The target is Polymerase nucleotidyl transferase domain-containing protein.

Target sequence: MRLEEIRQRRADIADLGRRYGAGRIRVFGSVARGEERPDSDIDFLVDLKPGYDMFRQRLPLAEELGEMLHHPVDVLPEHELNPHLREQILREAVDL

Starting antibody Fv, numbered sequentially along each chain: VH: EVQLVESGGGLVQPGRSLRLSCTASGFTFGVIYDDWVRQAPGKGLEWVAEIITYEDLSHTEYAESVKGRFTISRDDSKSIVYLQMNSLRTEDTALYYCTRASLRRGRPRSFRAMHVWGKGTTVTVSS VL: DIQMTQSPSSVSASVGDRVTITCRASQSIGNKLNWYQQKPGKAPKLLIYKASNLHSGVPSRFSGSGSGTDFTLTISSLQPEDFASYFCQQIYGFVSTFGGGTKVEME

This is the structural model for those sequences.
Amino acid sequence: MRLEEIRQRRADIADLGRRYGAGRIRVFGSVARGEERPDSDIDFLVDLKPGYDMFRQRLPLAEELGEMLHHPVDVLPEHELNPHLREQILREAVDL
Amino acid sequence: EVQLVESGGGLVQPGRSLRLSCTASGFTFGVIYDDWVRQAPGKGLEWVAEIITYEDLSHTEYAESVKGRFTISRDDSKSIVYLQMNSLRTEDTALYYCTRASLRRGRPRSFRAMHVWGKGTTVTVSS
Amino acid sequence: DIQMTQSPSSVSASVGDRVTITCRASQSIGNKLNWYQQKPGKAPKLLIYKASNLHSGVPSRFSGSGSGTDFTLTISSLQPEDFASYFCQQIYGFVSTFGGGTKVEME
């Protein structure tokens, strides 16, 4: 799924973010770089606060985004980024 | 291929306890949904409890009719899911199935579709 | 808890008939609904997940439709092995619930 197609749903994505306590929502990975394949995951970088509830927040957010976009979705909180990849991910991440 | 085998059913008096076991064979990755579903004689299906497991985290939920009396748990080292049933009542009499939902390769996209069922174990609560 | 009202409770039908079973949720559940088949003395089998997706190995004569509160399971041409009980299940909330079931019997 192309970044432009995801951006057409930005208002709905923001609404899901608010519903699950996720702030700023960005895309990173292959979709952000324009290198996605038809079956590529969509990687979302989200502002979830430390101590968030995995089962009430992160997992349902990922499930609803995947349903909305009809693609596999991964949701990664910014504070949980791998330290060795953090700078790279933040550089490539794009706002919707 | 995943197979589920229930055990631990039996005849008990009201107010007593039983522990059901669900032994899983086969390997399972990702977000795992393990449920207990019961069926009273001649009746429909009733969901009882679920344990959702993801990495080192878990979450449990219970039907209102069993909340406070039943506890679902999982022993990952033995691939066993338990249902501890305390303060049993005659209305708990049923065939108890354990179930497992489909897995995605570590991605949280499971929809709790119960495609694996055991054969069930019978619990009879009678004076 | 979300209540699932399933109808009819039973239906008498012949081989070749089109059979329609409905479930109504007490609140909107999106597409978070599964359908199961159960034959006497057997464990239930998954037929359809997420309202309309056929589970692997399920014959194409089975179909599901609906979203929100109203859902339908259809058997386009009933076969002898389709005489069974059918159950819907909502999986929208953490607390799941089944419909009361529909028994499809030979006329």
């Amino acid at each position: 799924m192309r970044l432009e197609e995801i951006r057409q749903r930005r208002a709905d994505i923001a609404d899901l973010g608010r519903r699950y306590g996720a702030g700023r929502i960005r895309v990173f990975g292959s979709v952000a770089r324009g290198e996605e394949r038809p079956d590529s995951d969509i990687d979302f970088l989200v502002d979830l606060k430390p101590g968030y509830d995995m089962f009430r927040q992160r997992l349902p957010l990922a499930e609803e985004l995947g349903e909305m976009l009809h693609h596999p979705v991964d949701v990664l909180p910014e504070h949980e980024l791998n330290p060795h990849l953090r700078e790279q991910i933040l550089r490539e991440a794009v706002d919707l | 291929e995943v197979q589920l085998v229930e055990s631990g059913g039996g005849l008990v008096q009201p107010g007593r306890s039983l522990r059901l076991s669900c032994t899983a064979s086969g390997f399972t990755f990702g977000v795992i949904y393990d449920d207990w579903v019961r069926q009273a004689p001649g009746k429909g299906l009733e969901w009882v409890a679920e344990i959702i497991t993801y990495e080192d985290l878990s979450h449990t939920e219970y039907a209102e009719s069993v909340k406070g009396r039943f506890t679902i748990s999982r022993d990952d080292s033995k691939s066993i899911v338990y249902l501890q049933m305390n303060s049993l009542r005659t209305e708990d009499t049923a065939l108890y199935y354990c179930t497992r939902a489909s897995l995605r390769r570590g991605r949280p996209r499971s929809f709790r579709a119960m495609h694996v069922w055991g054969k069930g174990t019978t619990v009879t609560v009678s004076s | 808890d979300i209540q699932m009202t399933q109808s009819p409770s039973s239906v008498s039908a012949s081989v070749g008939d089109r059979v329609t079973i409905t479930c109504r949720a007490s609140q909107s559940i999106g597409n978070k609904l599964n359908w199961y088949q159960q034959k006497p003395g057997k464990a239930p089998k998954l037929l359809i997940y997420k309202a309309s997706n056929l589970h692997s190995g399920v014959p194409s004569r089975f179909s599901g439709s609906g979203s929100g509160t109203d859902f339908t399971l259809t058997i386009s041409s009933l076969q002898p092995e389709d005489f069974a009980s059918y159950f819907c299940q909502q999986i929208y909330g953490f607390v799941s619930t089944f419909g009361g079931g529909t028994k499809v019997e030979m006329e």

Every structure and every change in binding described here is a prediction, not a measurement.

## Mutant 1

Q: What happens when the heavy chain (H:) takes H:Y54M and H:H59F, both in CDR-H2?

A: The mutant is a poorer predicted binder than the starting design, which remains the current lead. Both positions lose hydrogen-bonding groups and become more hydrophobic. Neither antibody can be placed reliably on the target, so contacts cannot explain the difference.

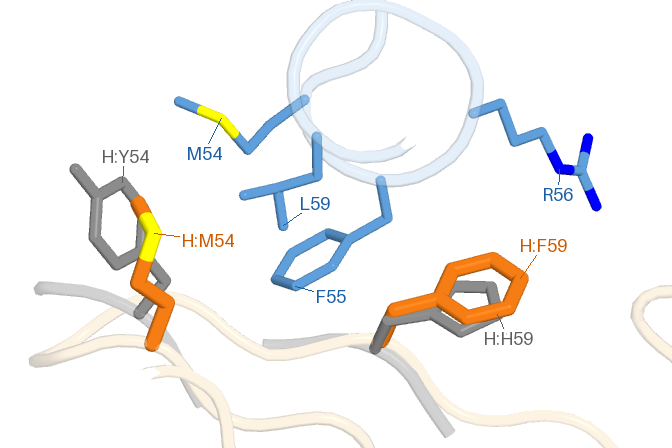
H:Y54M and H:H59F with target M54, F55, R56 and L59; old side chains are gray, new ones orange and target residues blue. These views use one predicted model apiece and draw its polar contacts as dashes; the discussion ignores those that don't recur across predictions.

## Mutant 2

Q: How does another CDR-H2 pair, H:L57I and H:S58Y, compare?

A: It underperforms in silico. Isoleucine moves a branch closer to the backbone, and tyrosine puts a large ring where a small serine stood. The binding mode is uncertain before and after.

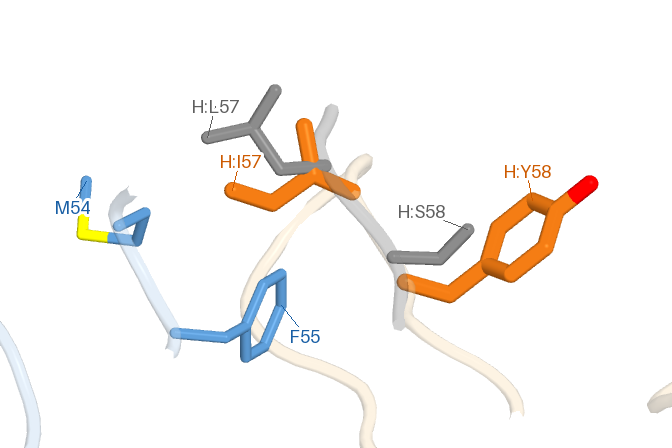
H:L57I and H:S58Y with target M54 and F55.

## Mutant 3

Q: What comes of combining H:I52Y in CDR-H2 with H:R109K in CDR-H3?

A: Predicted binding is weaker. The first mutation adds aromatic bulk, while the second keeps a positive charge on a smaller end group. No trustworthy model of the complex shows which matters.

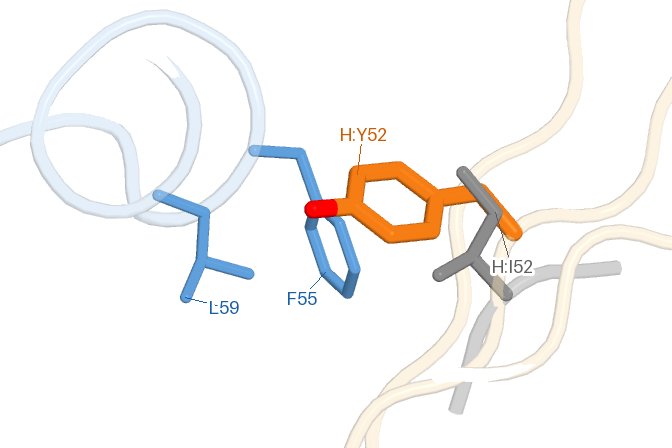
H:I52Y with target F55 and L59.

## Mutant 4

Q: And if CDR-H2 receives the aliphatic pair H:I52L and H:H59V?

A: This mutant is predicted to bind more weakly. Leucine changes the shape of H:I52 without changing its size, and valine replaces a polar ring. The antibody still has no settled position on the target.

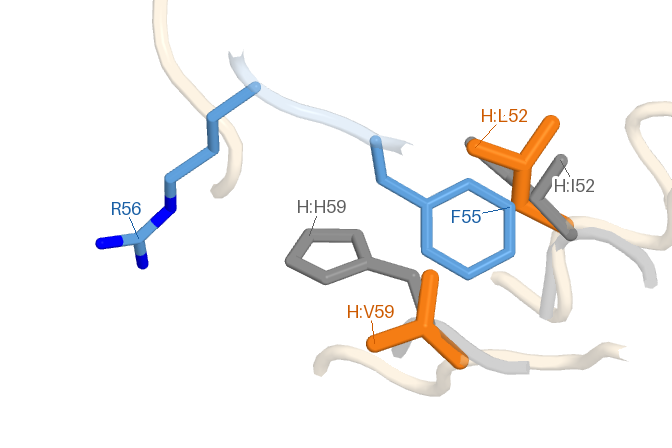
H:I52L and H:H59V with target F55 and R56.

## Mutant 5

Q: What is the effect of H:Y54K in CDR-H2 together with H:P108Y in CDR-H3?

A: The result is expected to be a weaker binder. One loop trades a ring for a flexible, positive side chain, and the other loses proline's restraint on the backbone. Their contacts are too uncertain to interpret.

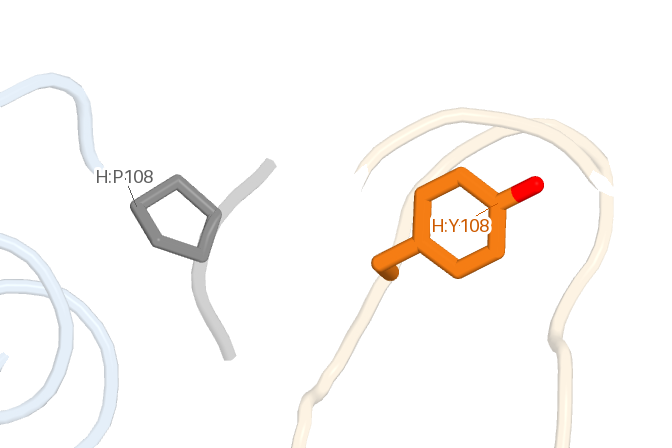
H:P108Y, with the old binder laid onto the new pose and no target residue close enough to draw.

## Mutant 6

Q: How does H:R109L in CDR-H3 fare alongside L:K32F in CDR-L1 of the light chain (L:)?

A: The pair underperforms the current lead in silico. Each mutation turns a positive side chain into a hydrophobic one, but without a dependable complex the cause of the decline stays open.

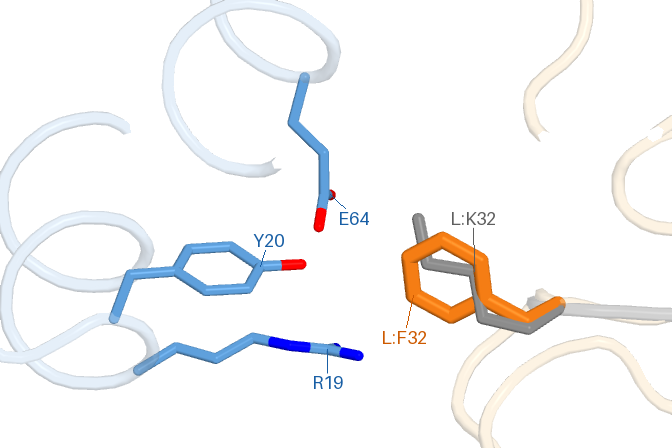
L:K32F with target R19, Y20 and E64, the old binder laid onto the new pose.

## Mutant 7

Q: What if the light chain carries L:K50F in CDR-L2 and L:F94R in CDR-L3?

A: That makes a poorer predicted binder, and the starting design is still the current lead. In effect, a positive charge and an aromatic ring exchange loops. Again, no reliable contacts account for the result.

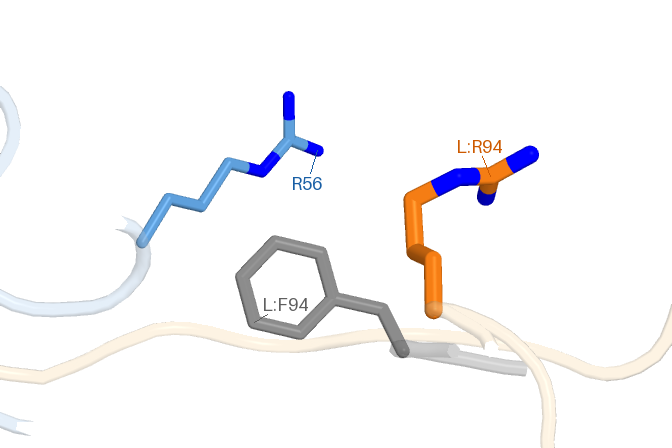
L:F94R with target R56, the old binder laid onto the new pose.

## Mutant 8

Q: What happens when H:L57E in CDR-H2 accompanies H:R109L in CDR-H3?

A: The mutant is predicted to bind more tightly, and it becomes the current lead. The antibody now has a credible position on the target. H:E57 rests against target F55, while H:L109 only grazes target E63.

Glutamate can lay its methylene groups against a ring while leaving its charged tip in water, which may suit this spot. H:R109L also appears in mutant 6, so it does not guarantee a gain, but neither mutation is tested alone and the credit belongs to the pair.

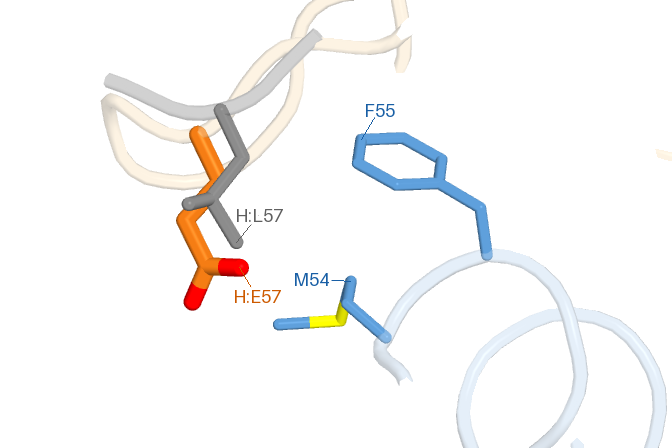
H:L57E with target M54 and F55.

## Mutant 9

Q: How does the current lead respond to H:I52F in CDR-H2 and L:F94E in CDR-L3?

A: Predicted binding is far weaker. In the current lead, H:I52 lies against target F55, and L:F94 meets both F55 and R56. The mutant no longer has a well-defined binding mode. A ring at H:52 may crowd F55, and glutamate at L:94 gives up aromatic packing, even though its charge might seem a match for R56.

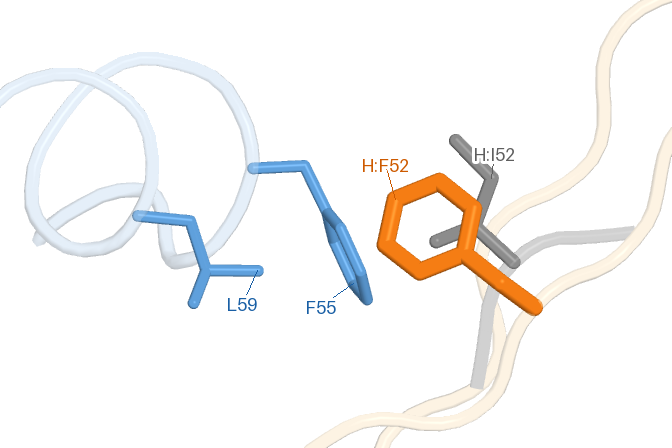
H:I52F with target F55 and L59, the mutant laid onto the earlier design's pose.

## Mutant 10

Q: What about adding rings with H:I52W in CDR-H2 and H:L109F in CDR-H3?

A: This is a much poorer predicted binder, and its placement becomes unreliable. Tryptophan is far bulkier than the isoleucine that fits against target F55, so crowding is again plausible. Phenylalanine replaces a leucine that only brushes target E63, though it could also contribute by disturbing its loop.

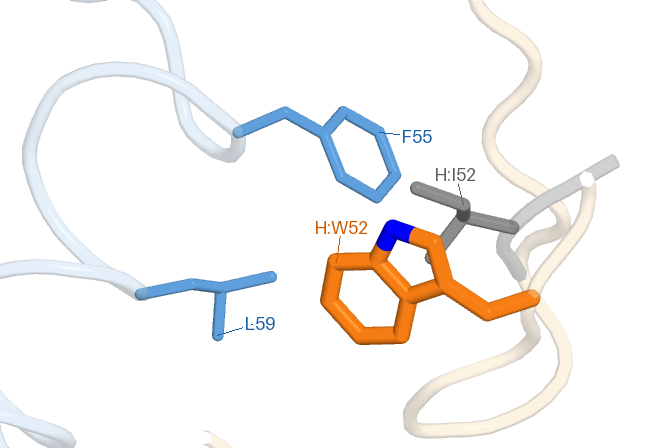
H:I52W with target F55 and L59.

## Mutant 11

Q: Where do H:S58E in CDR-H2 and L:F94Y in CDR-L3 take the design?

A: It underperforms by a wide margin in silico. Beforehand, H:S58 lightly touches target F55 and L:F94 sits against F55 and R56; afterward, no contacts can be trusted. Both mutations add polarity around F55, one a charge and the other a hydroxyl, and either could be costly to bury.

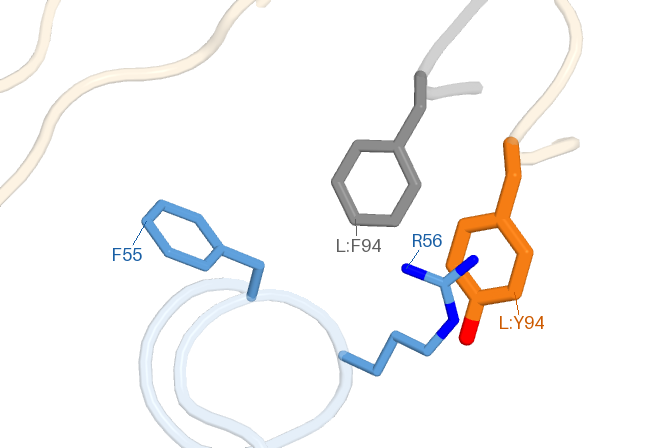
L:F94Y with target F55 and R56.

## Mutant 12

Q: What follows from H:Y54H in CDR-H2 and H:R107K in CDR-H3?

A: The mutant is expected to be a far weaker binder, and it cannot be positioned with confidence. In the current lead, H:Y54 covers the hydrophobic target residues M54, F55 and L59, whereas H:R107 has no lasting contact. The smaller, more polar histidine is therefore the likelier cause, though the pairing prevents a firm conclusion.

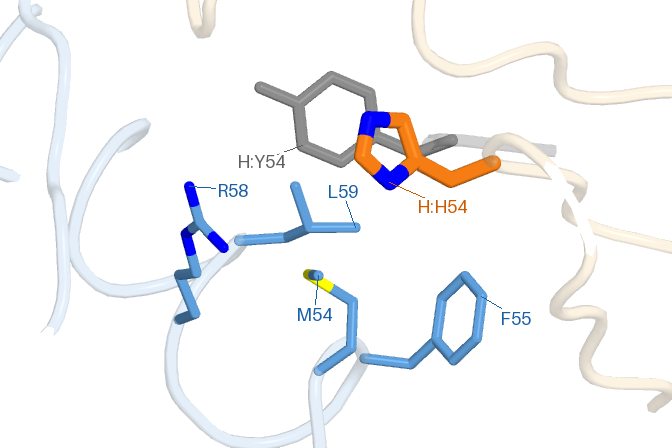
H:Y54H with target M54, F55, R58 and L59.

## Mutant 13

Q: What do the neighboring CDR-H3 mutations H:G106Y and H:R107G do?

A: They give a far better predicted binder, which becomes the current lead. Neither old residue engages the target consistently. Now H:Y106 nestles against L59, A62 and E63 in a helical part of the target, and its backbone hydrogen-bonds to that of V73 in a strand. H:G107 skims target G66, H71 and P72.

Elsewhere, H:P108 gains contact with target H70, and H:S110 loses contact with E63. H:E55 reaches target M54 but also comes near the like-charged E80. Plausibly, tyrosine supplies packing surface while glycine gives the loop room to settle, although their contributions are not separated.

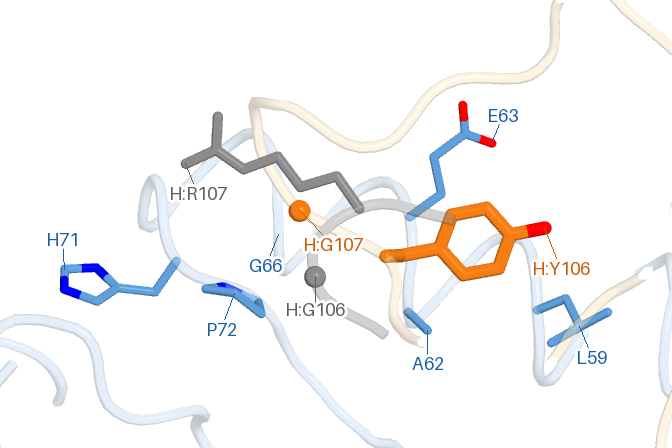
H:G106Y and H:R107G with target L59, A62, E63, G66, H71 and P72, the old binder laid onto the new pose.

## Mutant 14

Q: Further along CDR-H3, what is the effect of H:L109Q and H:A113G?

A: Predicted binding is stronger, and both mutations join the current lead. Neither position holds a steady contact with the target before or after, so contacts do not explain the gain. A more polar side chain and a freer backbone might help the loop adopt its bound shape, but that is conjecture.

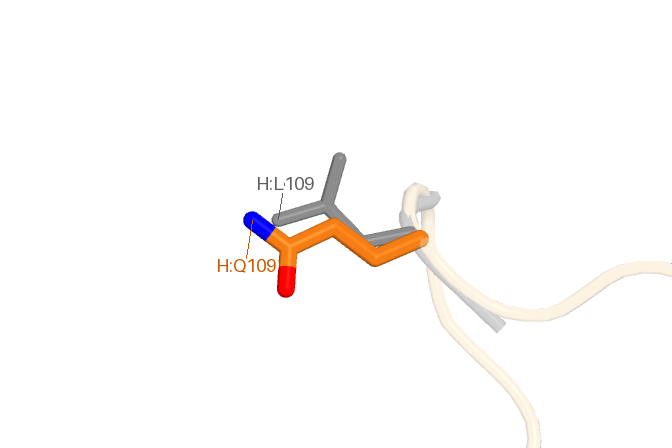
H:L109Q, with no target residue close enough to draw.

## Mutant 15

Q: What if CDR-H3 moves a tyrosine, through H:Y106A and H:S110Y?

A: The mutant is predicted to bind more weakly and is not kept. H:A106 retains the contact with target A62 and the backbone hydrogen bond to V73, but it no longer reaches L59 or E63. H:Y110 picks up target P72, and H:Y54 gains contact with F55. These additions apparently fail to compensate, suggesting that the ring at H:106 matters beyond the backbone bond.

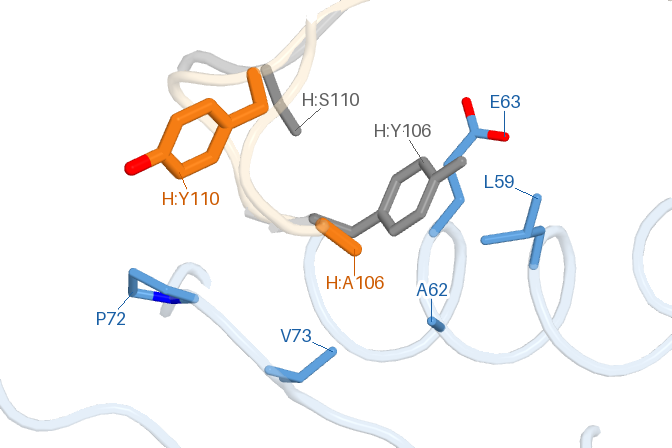
H:Y106A and H:S110Y with target L59, A62, E63, P72 and V73.

## Mutant 16

Q: How do H:H59S in CDR-H2 and H:S110H in CDR-H3 fare together?

A: Predicted binding is much weaker, so the current lead stands. H:S59 still touches target F55, as the histidine does, and H:H110 makes a new contact with E63. H:Y54 also gains F55, and L:N31 forms a hydrogen bond to target E67.

However, H:E55 loses its packing against target M54, and L:F94 parts from F55. The smaller serine may loosen the fit around F55, or the new histidine may shift the antibody. Either way, new contacts need not make up for those displaced.

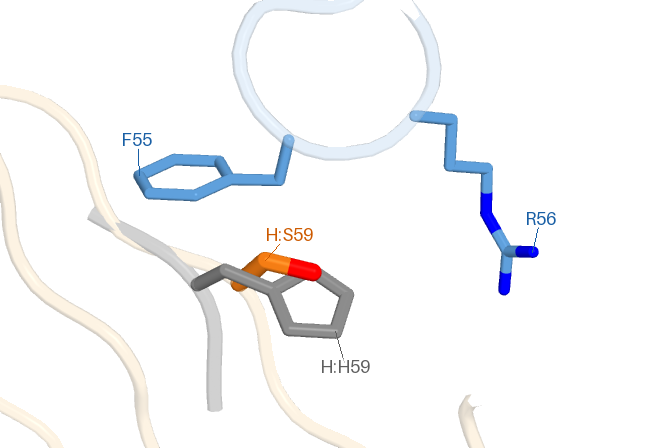
H:H59S with target F55 and R56.

## The final design

The best design overall is mutant 14, which differs from the start by H:L57E, H:G106Y, H:R107G, H:R109Q and H:A113G. It is predicted to bind far more tightly than the starting antibody, with moderate confidence in the modelled interface.

Final sequence: VH: EVQLVESGGGLVQPGRSLRLSCTASGFTFGVIYDDWVRQAPGKGLEWVAEIITYEDESHTEYAESVKGRFTISRDDSKSIVYLQMNSLRTEDTALYYCTRASLRRYGPQSFRGMHVWGKGTTVTVSS VL: DIQMTQSPSSVSASVGDRVTITCRASQSIGNKLNWYQQKPGKAPKLLIYKASNLHSGVPSRFSGSGSGTDFTLTISSLQPEDFASYFCQQIYGFVSTFGGGTKVEME

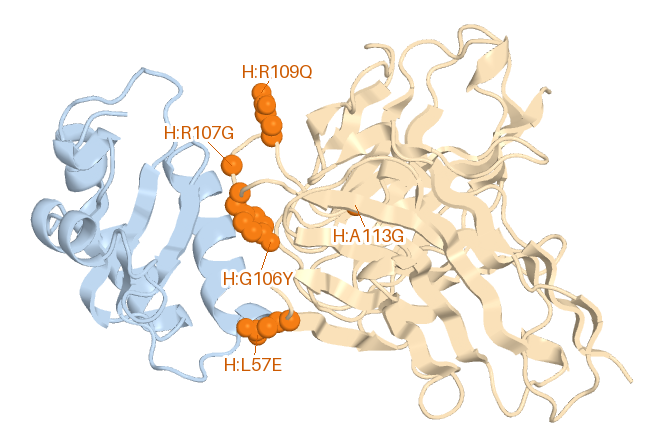
The whole final complex, with the target pale blue, the binder pale orange and side chains that differ from the start as orange spheres.

## What this target wants

The predictions favor a close fit around the target's hydrophobic M54, F55 and L59. H:I52, H:E57, H:H59 and L:F94 surround F55, while H:Y54 covers M54 and L59, and H:V31 adds to the contact with L59. The favored combination has a branched aliphatic residue at H:52, glutamate at H:57, and rings at H:54, H:59 and L:94.

In CDR-H3, they favor tyrosine at H:106 followed by glycine, with the ring against target L59, A62 and E63 and the backbone paired with V73. H:P108 rests on target H70 and H71. Glutamine at H:109 and glycine at H:113 are favored together, apparently indirectly.

Complementary charges complete the modelled interface. H:R105, L:K32 and L:K50 form salt bridges with target D41, E63 and E67, respectively, and H:E55 forms one with R58.

The predictions argue against aromatic bulk at H:52, replacing the rings at H:54, H:59 or H:106, adding polarity at L:94, enlarging H:S58 or H:S110, and making L:K32 or L:K50 hydrophobic. Because every mutant carries paired mutations, each of these cautions is an inference rather than an isolated effect.